A binder for the DUF4286 family protein from Sphingobacteriaceae faces a surface of mixed chemistry. The site studied here combines strands bearing hydrophobic side chains, a neighbouring helix, and loops rich in polar groups. The problem was to cover the nonpolar patches without leaving buried polar atoms short of partners. Nothing described here was made or tested in a laboratory, and all structures and binding effects are computed.

Target sequence: MLLYNVTVIVNEAIEDAWLAWIKNEHIPEVMSAGAFVSQRLLKVLNSPNEGVTYCLQYIADSQNAINHYSLTFEQEHLAQHYQNFGQGVALFNTLMEFIDHQ

The starting binder was a nanobody of 117 residues: QVQLVESGGGLVQPGGSLRLSCAASRSISSSYYVGWYRQAPGKERESVASHFSGGFIYYADSVKGRFTISRDNAKNTVYLQMNSLKPEDTAVYYCTTIEASTGRQSWGQGTQVTVSS

Predicted structure:
């Protein structure tokens, strides 16, 4: 199983609006792409970054699912993120494999 | 931690052009994100342009079509080409990057851009 983790650094001034949008619009749209089987939204505690750091975690069953997402939806979803909140966010993604999980 | 130094700011007339440079102290090829922000007096810092390692580029609506971000990973340098400058573009411009391995965001000291007739 693979973890597609998106780290977002959010300006405090837009945090509440960003959270509302992320929960109600963005996450549902990403999940509707059909590449991911589960999702988690996490707040990073004690981050050294200015602003507030969150992780959007999406779990996929295969590299093929990730590849399809990256080729088909990823640019559109990044564009929507920045069009709505680009003045107050910075993001990066990390692809990880579960080595051990219960 | 990457150290970032901006240059290329200055005074320019409306309609003019400037090219900002941001020199990184070490390789920026490991960064997923490089960007330009600006802060005018009495305003919050705002994103101007962002460039991901995968080639996705974002521009703020206020600069779209006039500004171009680019990166030269071999030279460890980020650029912002600013054309058709307006008085509203007057601000301190900062470059930033996020290191993929640490998630740590680094900022430059900023360079002043003043657009005035």
């Amino acid at each position: 199983m693979l973890l597609y983790n998106v780290t977002v650094i959010v300006n405090e001034a837009i945090e509440d609006a960003w959270l509302a949008w992320i929960k109600n619009e963005h996450i549902p749209e990403v999940m509707s792409a059909g590449a991911f089987v589960s999702q988690r939204l996490l707040k990073v505690l004690n981050s050294p970054n200015e602003g507030v750091t969150y992780c959007l975690q999406y779990i996929a069953d295969s590299q093929n699912a990730i590849n399809h997402y990256s080729l088909t939806f990823e640019q559109e979803h990044l564009a929507q993120h920045y069009q709505n909140f680009g003045q107050g966010v910075a993001l990066f993604n990390t692809l990880m494999e579960f080595i051990d999980h219960q | 931690q990457v150290q970032l130094v901006e240059s290329g700011g200055g005074l320019v007339q409306p309609g003019g052009s400037l090219r900002l440079s941001c020199a990184a102290s070490r390789s920026i090829s490991s960064s997923y994100y490089v960007g330009w922000y600006r802060q005018a007096p009495g305003k919050e810092r705002e994103s101007v342009a962002s460039h991901f390692s995968g080639g996705f580029i974002y521009y703020a609506d206020s600069v779209k079509g006039r500004f171009t971000i680019s990166r030269d990973n071999a030279k460890n340098t980020v650029y912002l080409q600013m054309n058709s400058l307006k008085p509203e573009d007057t601000a301190v411009y900062y470059c930033t990057t996020i290191e993929a391995s640490t998630g740590r965001q680094s900022w430059g000291q900023g360079t002043q851009v003043t657009v005035s007739s």

Numbering runs sequentially along each chain rather than by an antibody scheme. All mutations were in the binder, mostly in its three recognition loops, CDR1 to CDR3, and the residues they are said to contact belong to the target. Each trial modified the reference, the best design up to that point.

## Trial 1: Positions 58 and 103

Tyrosine 58 to phenylalanine in CDR2 was paired with glycine 103 to phenylalanine in CDR3. Tyr58 had rested against target Tyr82 and Gly86, and the Gly103 backbone had hydrogen-bonded to Asn49. For this binder, predicted association was disfavored relative to the reference. No reliable binding geometry emerged. A ring may have crowded the space around the glycine, although the lost hydroxyl could also have mattered.

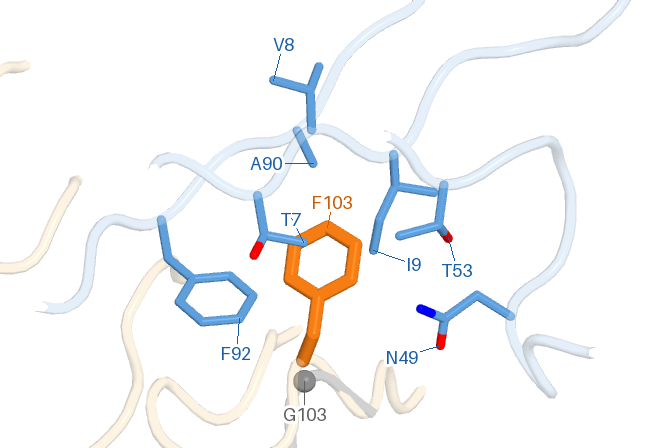
Glycine 103 to phenylalanine on the reference pose near target Thr7, Asn49 and Phe92, with the old side chain gray, the new one orange and target residues blue. Here and below, any dashes link polar atoms that lie close in one sampled model; the text goes by what most predictions agree on, which may be fewer bonds.

## Trial 2: Positions 58 and 98

Tyrosine 58 to glutamate accompanied isoleucine 98 to valine. In CDR3, Ile98 had lain against target Ile9, Ala90 and Phe92, while Tyr58 covered Tyr82 and Gly86. The computed verdict on binding was unfavorable, and the complex could not be placed with confidence. Both mutations removed nonpolar surface, which plausibly loosened the packing.

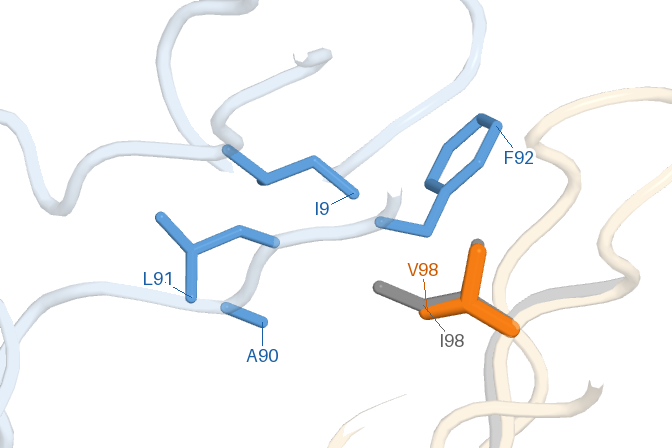
Isoleucine 98 to valine on the reference pose, beside target Ile9, Ala90 and Phe92.

## Trial 3: Positions 56 and 104

The mutations were phenylalanine 56 to proline in CDR2 and arginine 104 to serine in CDR3. Phe56 had covered Leu78, Ala79 and Tyr82 of the target helix, whereas Arg104 only grazed Pro48 and Asn49. Modelled engagement was reduced, with no dependable pose. Proline lacks both an aromatic ring and a backbone NH, making it the likelier, though unproven, cause.

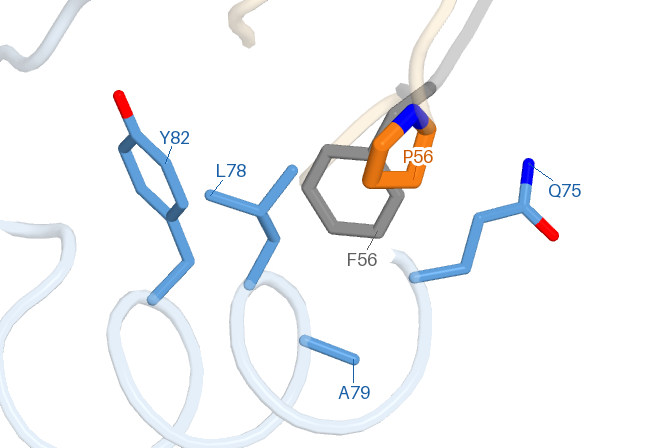
Phenylalanine 56 to proline on the reference pose, facing target Leu78, Ala79 and Tyr82.

## Trial 4: Positions 52 and 103

Phenylalanine 52 to tyrosine in CDR2 came with glycine 103 to isoleucine. Phe52 had contacted target Tyr82 and Leu91, and Gly103 had bonded to Asn49. Association was predicted to be weaker than for the reference, and the pose was uncertain. Either a hydroxyl in a nonpolar niche or a branched side chain replacing glycine could have been responsible.

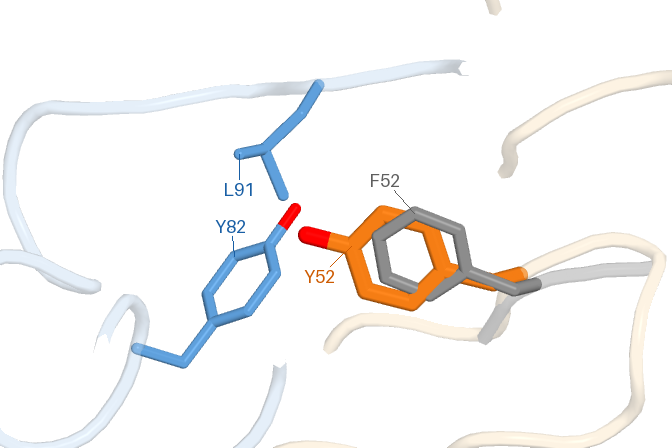
Phenylalanine 52 to tyrosine on the reference pose, next to target Tyr82 and Leu91.

## Trial 5: Positions 32 and 100

Tyrosine 32 to serine in CDR1 was combined with alanine 100 to isoleucine in CDR3. Tyr32 had leaned on target Phe92 and Asn93, and Ala100 had just reached Phe92. The predicted verdict was favorable, and this variant became the reference. Ser32 made no persistent contact and Ile100 still only brushed Phe92, so the contacts did not explain the gain.

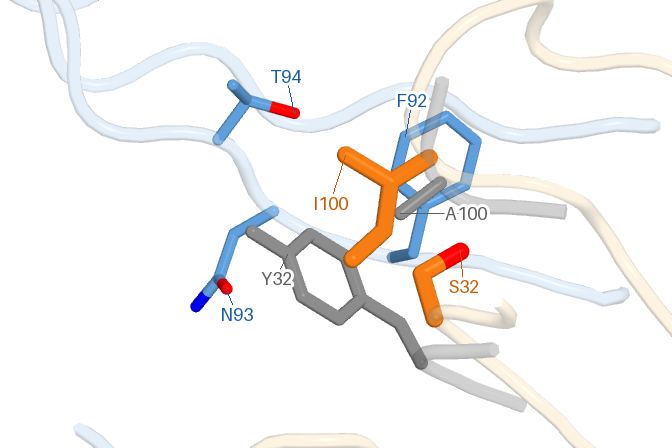
Tyrosine 32 to serine and alanine 100 to isoleucine, near target Phe92, Asn93 and Thr94.

## Trial 6: Positions 54 and 105

Glycine 54 to serine in CDR2 joined glutamine 105 to arginine in CDR3. Gly54 had no lasting partner, while Gln105 lay against target Ile9 and hydrogen-bonded through its backbone to Asn49. Computed engagement fell, and no trustworthy pose was found. A charge beside Ile9 may have been costly, or the CDR2 loop may have needed the flexibility of glycine.

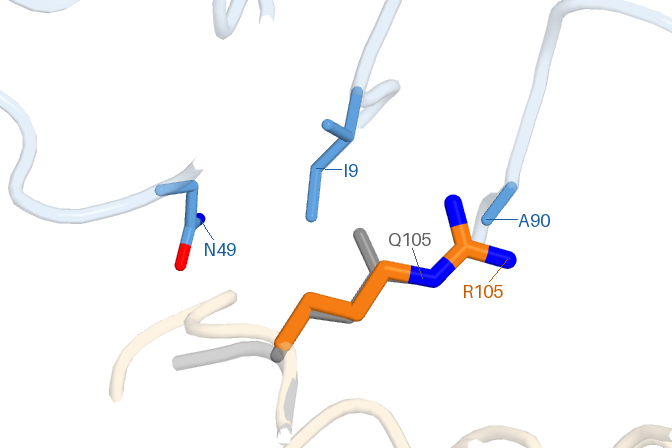
Glutamine 105 to arginine on the reference pose, near target Ile9, Asn49 and Ala90.

## Trial 7: Positions 32 and 103

Serine 32 to tyrosine was made together with glycine 103 to leucine. Ser32 had lacked a regular partner, and Gly103 had kept its bond to target Asn49. Predicted association was strongly disfavored, and the binding geometry was unresolved. Phenylalanine, isoleucine and leucine at 103 had now all accompanied losses, suggesting little room there, although none was tested alone.

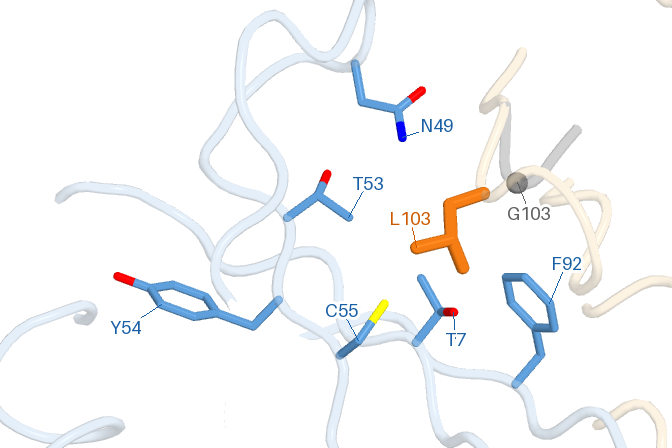
Glycine 103 to leucine on the reference pose, among target Thr7, Asn49, Thr53 and Phe92.

## Trial 8: Positions 58 and 98

Tyrosine 58 to glutamine was paired with isoleucine 98 to glutamate. Tyr58 had touched target Tyr82, and Ile98 the cluster of Ile9, Ala90 and Phe92. The modelled verdict was very unfavorable, without a credible pose. A carboxylate must shed water to enter such a cluster and gains no countercharge, a probable penalty on top of the lost ring.

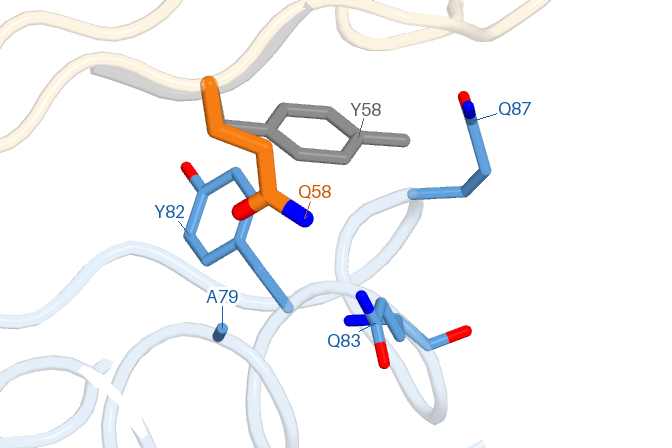
Tyrosine 58 to glutamine on the reference pose, near target Tyr82, Gln83 and Gln87.

## Trial 9: Positions 33, 52 and 56

This trial combined tyrosine 33 to lysine in CDR1, phenylalanine 52 to isoleucine and phenylalanine 56 to threonine. Tyr33 had hydrogen-bonded to target Tyr82 and touched Ala90. Phe52 had met Tyr82 and Leu91, and Phe56 had spanned Gln75, Leu78 and Ala79. Predicted engagement dropped sharply, and the binder could not be reliably positioned. Removing three rings together probably stripped away too much packing.

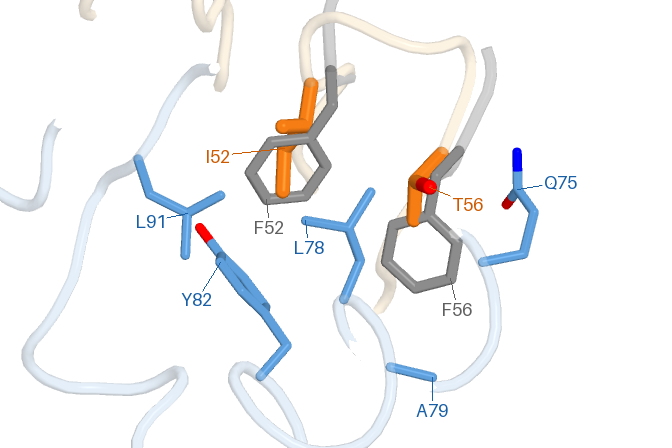
Phenylalanine 56 to threonine and phenylalanine 52 to isoleucine on the reference pose, facing target Leu78, Tyr82 and Leu91.

## Trial 10: Positions 56 and 100

Phenylalanine 56 to methionine accompanied isoleucine 100 to tyrosine. Phe56 had covered target Gln75, Leu78 and Ala79, while Ile100 skimmed Phe92. Computed association was much weaker, and no pose was well defined. Flexible methionine may have been a poor substitute for a flat ring, or tyrosine too large at 100.

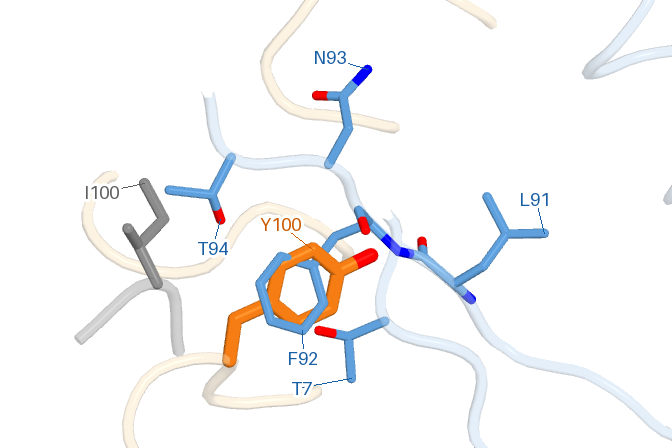
Isoleucine 100 to tyrosine on the reference pose, near target Thr7, Phe92 and Thr94.

## Trial 11: Positions 33 and 105

Tyrosine 33 to serine was combined with glutamine 105 to leucine. Tyr33 had engaged target Tyr82 and Ala90, and Gln105 had engaged Ile9 and Asn49. The predicted verdict was strongly favorable, and the variant became the reference.

The binder shifted on the target. Ser33 settled against Phe92 and Asn93 and formed hydrogen bonds to the Asn93 backbone, including one from its own backbone. Binder Ser31 made a similar backbone pairing with Leu95. Leu105 kept the Asn49 bond and touched both Ile9 and Phe92. In exchange, Ile98 left Ile9 and Ala90, and framework Tyr37 traded its bond to Val89 for packing against Ala90.

The smaller residue at 33 probably let CDR1 approach closely enough to pair with the target strand, while leucine suited the nonpolar patch. Their separate contributions remained unknown.

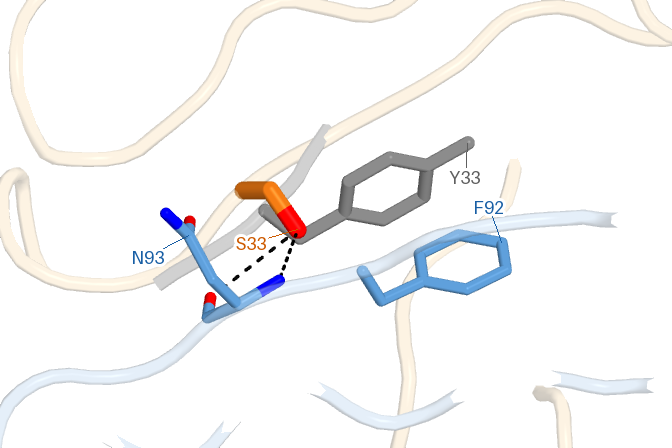
Tyrosine 33 to serine beside target Phe92 and Asn93, with the earlier binder superimposed on the variant's pose.

## Trial 12: Positions 32 and 97

Serine 32 to tyrosine came with threonine 97 to tyrosine in CDR3. Ser32 had lightly touched target Asn93 and Thr94, and Thr97 had grazed Phe92. Modelled engagement was comparable to that of the reference, which was retained. Tyr32 rested on Thr94, Tyr97 remained marginal, and binder Tyr37 lost contact with Ala90. These small changes may have cancelled.

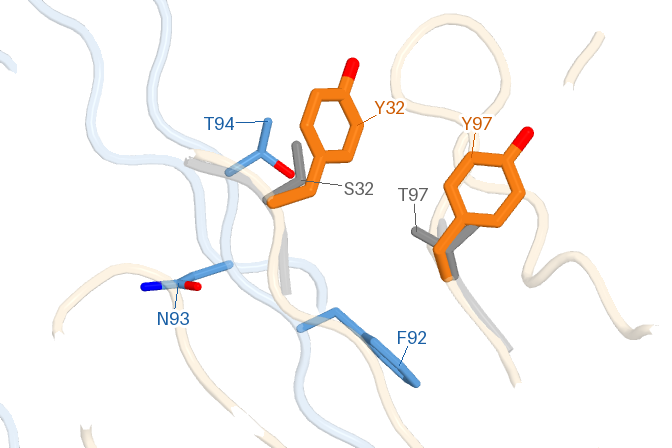
Serine 32 to tyrosine and threonine 97 to tyrosine, near target Phe92, Asn93 and Thr94.

## Trial 13: Positions 58 and 104

The mutations were tyrosine 58 to aspartate and arginine 104 to isoleucine. The old residues had lain against target Tyr82 and Pro48, respectively. Predicted association was disfavored relative to the reference. Both partners were kept, so the contacts offered no clear explanation, although a short, charged aspartate would be expected to cover Tyr82 less well than a ring.

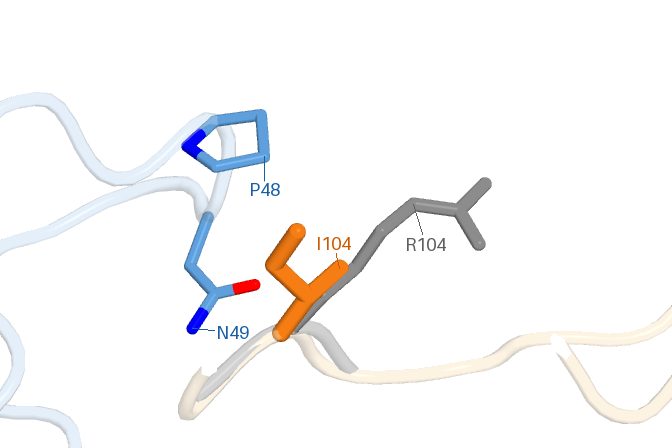
Arginine 104 to isoleucine, beside target Pro48 and Asn49.

## Trial 14: Positions 52, 54 and 58

CDR2 received phenylalanine 52 to tyrosine, glycine 54 to tyrosine and tyrosine 58 to leucine. Phe52 had nestled among target Leu78, Tyr82, Leu91, Phe92 and Asn93. Gly54 had skirted Ser70 and Glu74, and Tyr58 had touched Tyr82. The computed verdict was strongly unfavorable.

Tyr54 gained a hydrogen bond to Gln63 and contacts with Ile66, Ser70 and Leu95, and Leu58 still met Tyr82. Tyr52, however, lost Tyr82 and Phe92. New peripheral contacts apparently could not repay a poorer central fit.

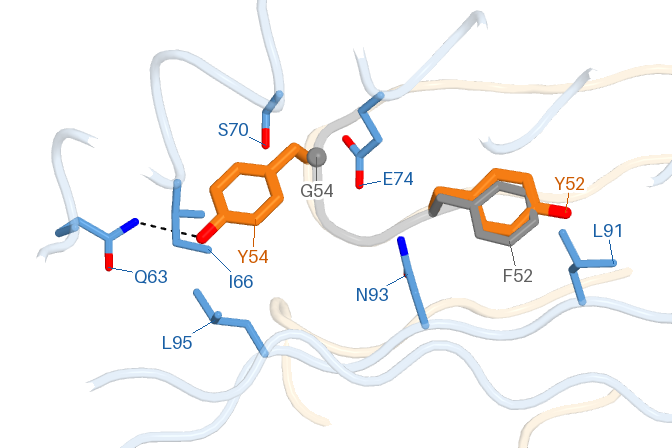
Phenylalanine 52 to tyrosine and glycine 54 to tyrosine, with target Gln63, Ser70, Leu91 and Leu95.

## Trial 15: Positions 32, 56 and 97

This trial joined serine 32 to tyrosine, phenylalanine 56 to tyrosine and threonine 97 to tyrosine. Phe56 had covered target Gln75 and Leu78, while Ser32 and Thr97 had only brushed the strand from Phe92 to Thr94. Predicted engagement improved, and all three mutations passed into the reference.

Tyr32 met Thr94, Tyr97 had no stable partner, and binder Ser53 gained contact with Leu95. Because the other two mutations had been neutral in trial 12, the comparison pointed to Tyr56. It kept the same partners as phenylalanine, so the cause was unclear, but its hydroxyl may have suited the polar surroundings of Gln75.

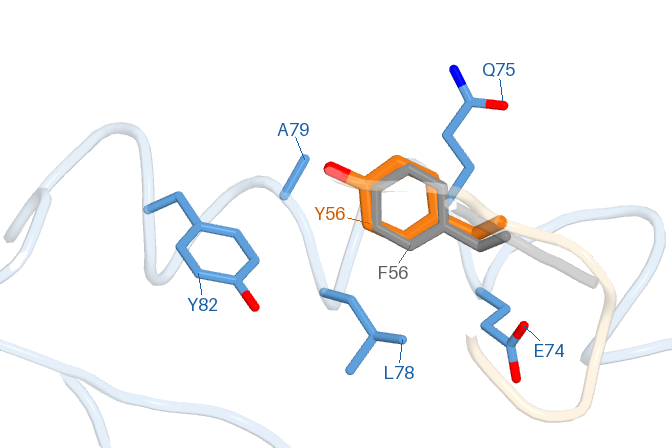
Phenylalanine 56 to tyrosine, facing target Glu74, Gln75 and Leu78.

## Trial 16: Positions 31, 56 and 100

Serine 31 to tryptophan in CDR1 accompanied tyrosine 56 to leucine and isoleucine 100 to leucine. Ser31 had paired with target Leu95, Tyr56 had covered Gln75 and Leu78, and Ile100 had touched Met96. Association was predicted to be much weaker than for the reference.

Trp31 preserved the pairing, and Leu100 reached Thr94 as well as Met96. Leu56 met Glu74 and Gln75 but lost Leu78, while binder Ser53 left Leu95 and Gly54 lost a backbone bond to Glu74. The missing ring may have unseated CDR2, though the other mutations could have contributed.

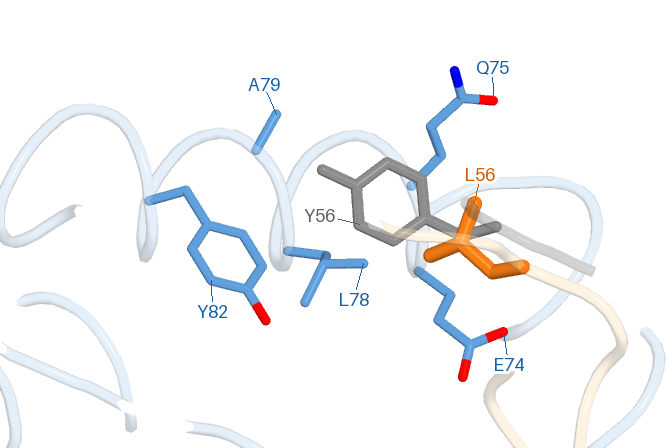
Tyrosine 56 to leucine, near target Glu74, Gln75 and Leu78.

## Trial 17: Positions 54 and 104

Glycine 54 to lysine was paired with arginine 104 to tyrosine. The Gly54 backbone had bonded to target Glu74, and Arg104 had rested on Pro48. The modelled verdict was unfavorable. Tyr104 kept Pro48, while Lys54 bonded to Asn67 and touched Ser70 instead of engaging Glu74. Binder Ser53 again lost Leu95, suggesting that a side chain at 54 disturbed the loop's fit.

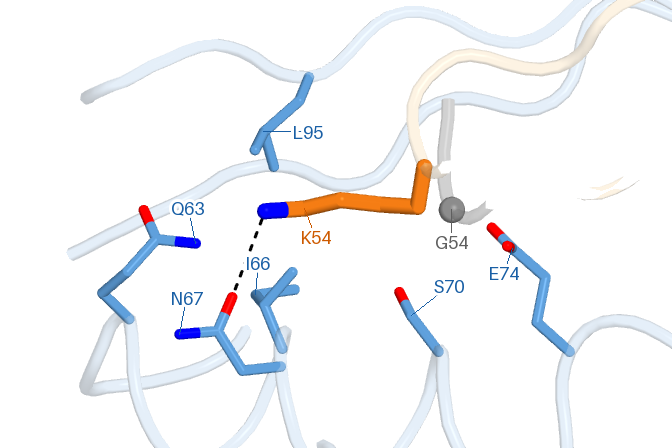
Glycine 54 to lysine, near target Asn67, Ser70, Glu74 and Leu95.

## What the target asked of a binder

The best design overall came from trial 15: QVQLVESGGGLVQPGGSLRLSCAASRSISSSYSVGWYRQAPGKERESVASHFSGGYIYYADSVKGRFTISRDNAKNTVYLQMNSLKPEDTAVYYCTYIEISTGRLSWGQGTQVTVSS

It differed from the start at Ser33, Tyr56, Tyr97, Ile100 and Leu105, position 32 having returned to tyrosine. Its predicted binding was far better, and its interface was modelled with confidence.

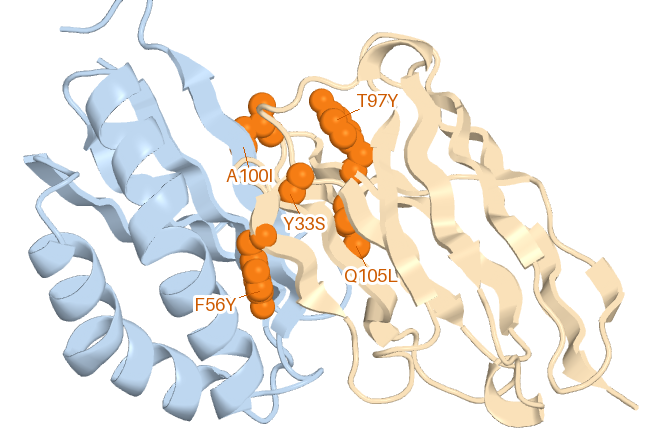
The final complex, with the target pale blue, the binder pale orange and side chains that differ from the start as orange spheres.

The predictions favored close pairing with the target strand, through binder Ser31 with Leu95 and a small Ser33 with Asn93, reinforced by hydrogen bonds from Ser53 to Asn93. They also favored nonpolar cover for target Phe92, supplied by binder Tyr37, Phe52, Ile98 and Leu105, with Leu105 extending to Ile9 and Ile100 covering Met96. Along the target helix they preferred aromatic rings: Phe52 against Leu78 and Tyr82, Tyr56 against Gln75 and Leu78, and Tyr58 against Tyr82. Glycine was preferred at binder positions 54 and 103, whose backbones bonded to target Glu74 and Asn49.

The predictions argued against adding side chains at those glycines, removing the CDR2 rings, adding a hydroxyl at 52, placing charge at 98 or 105, and replacing Arg104. Since the mutations came in groups, these cautions remained inferences.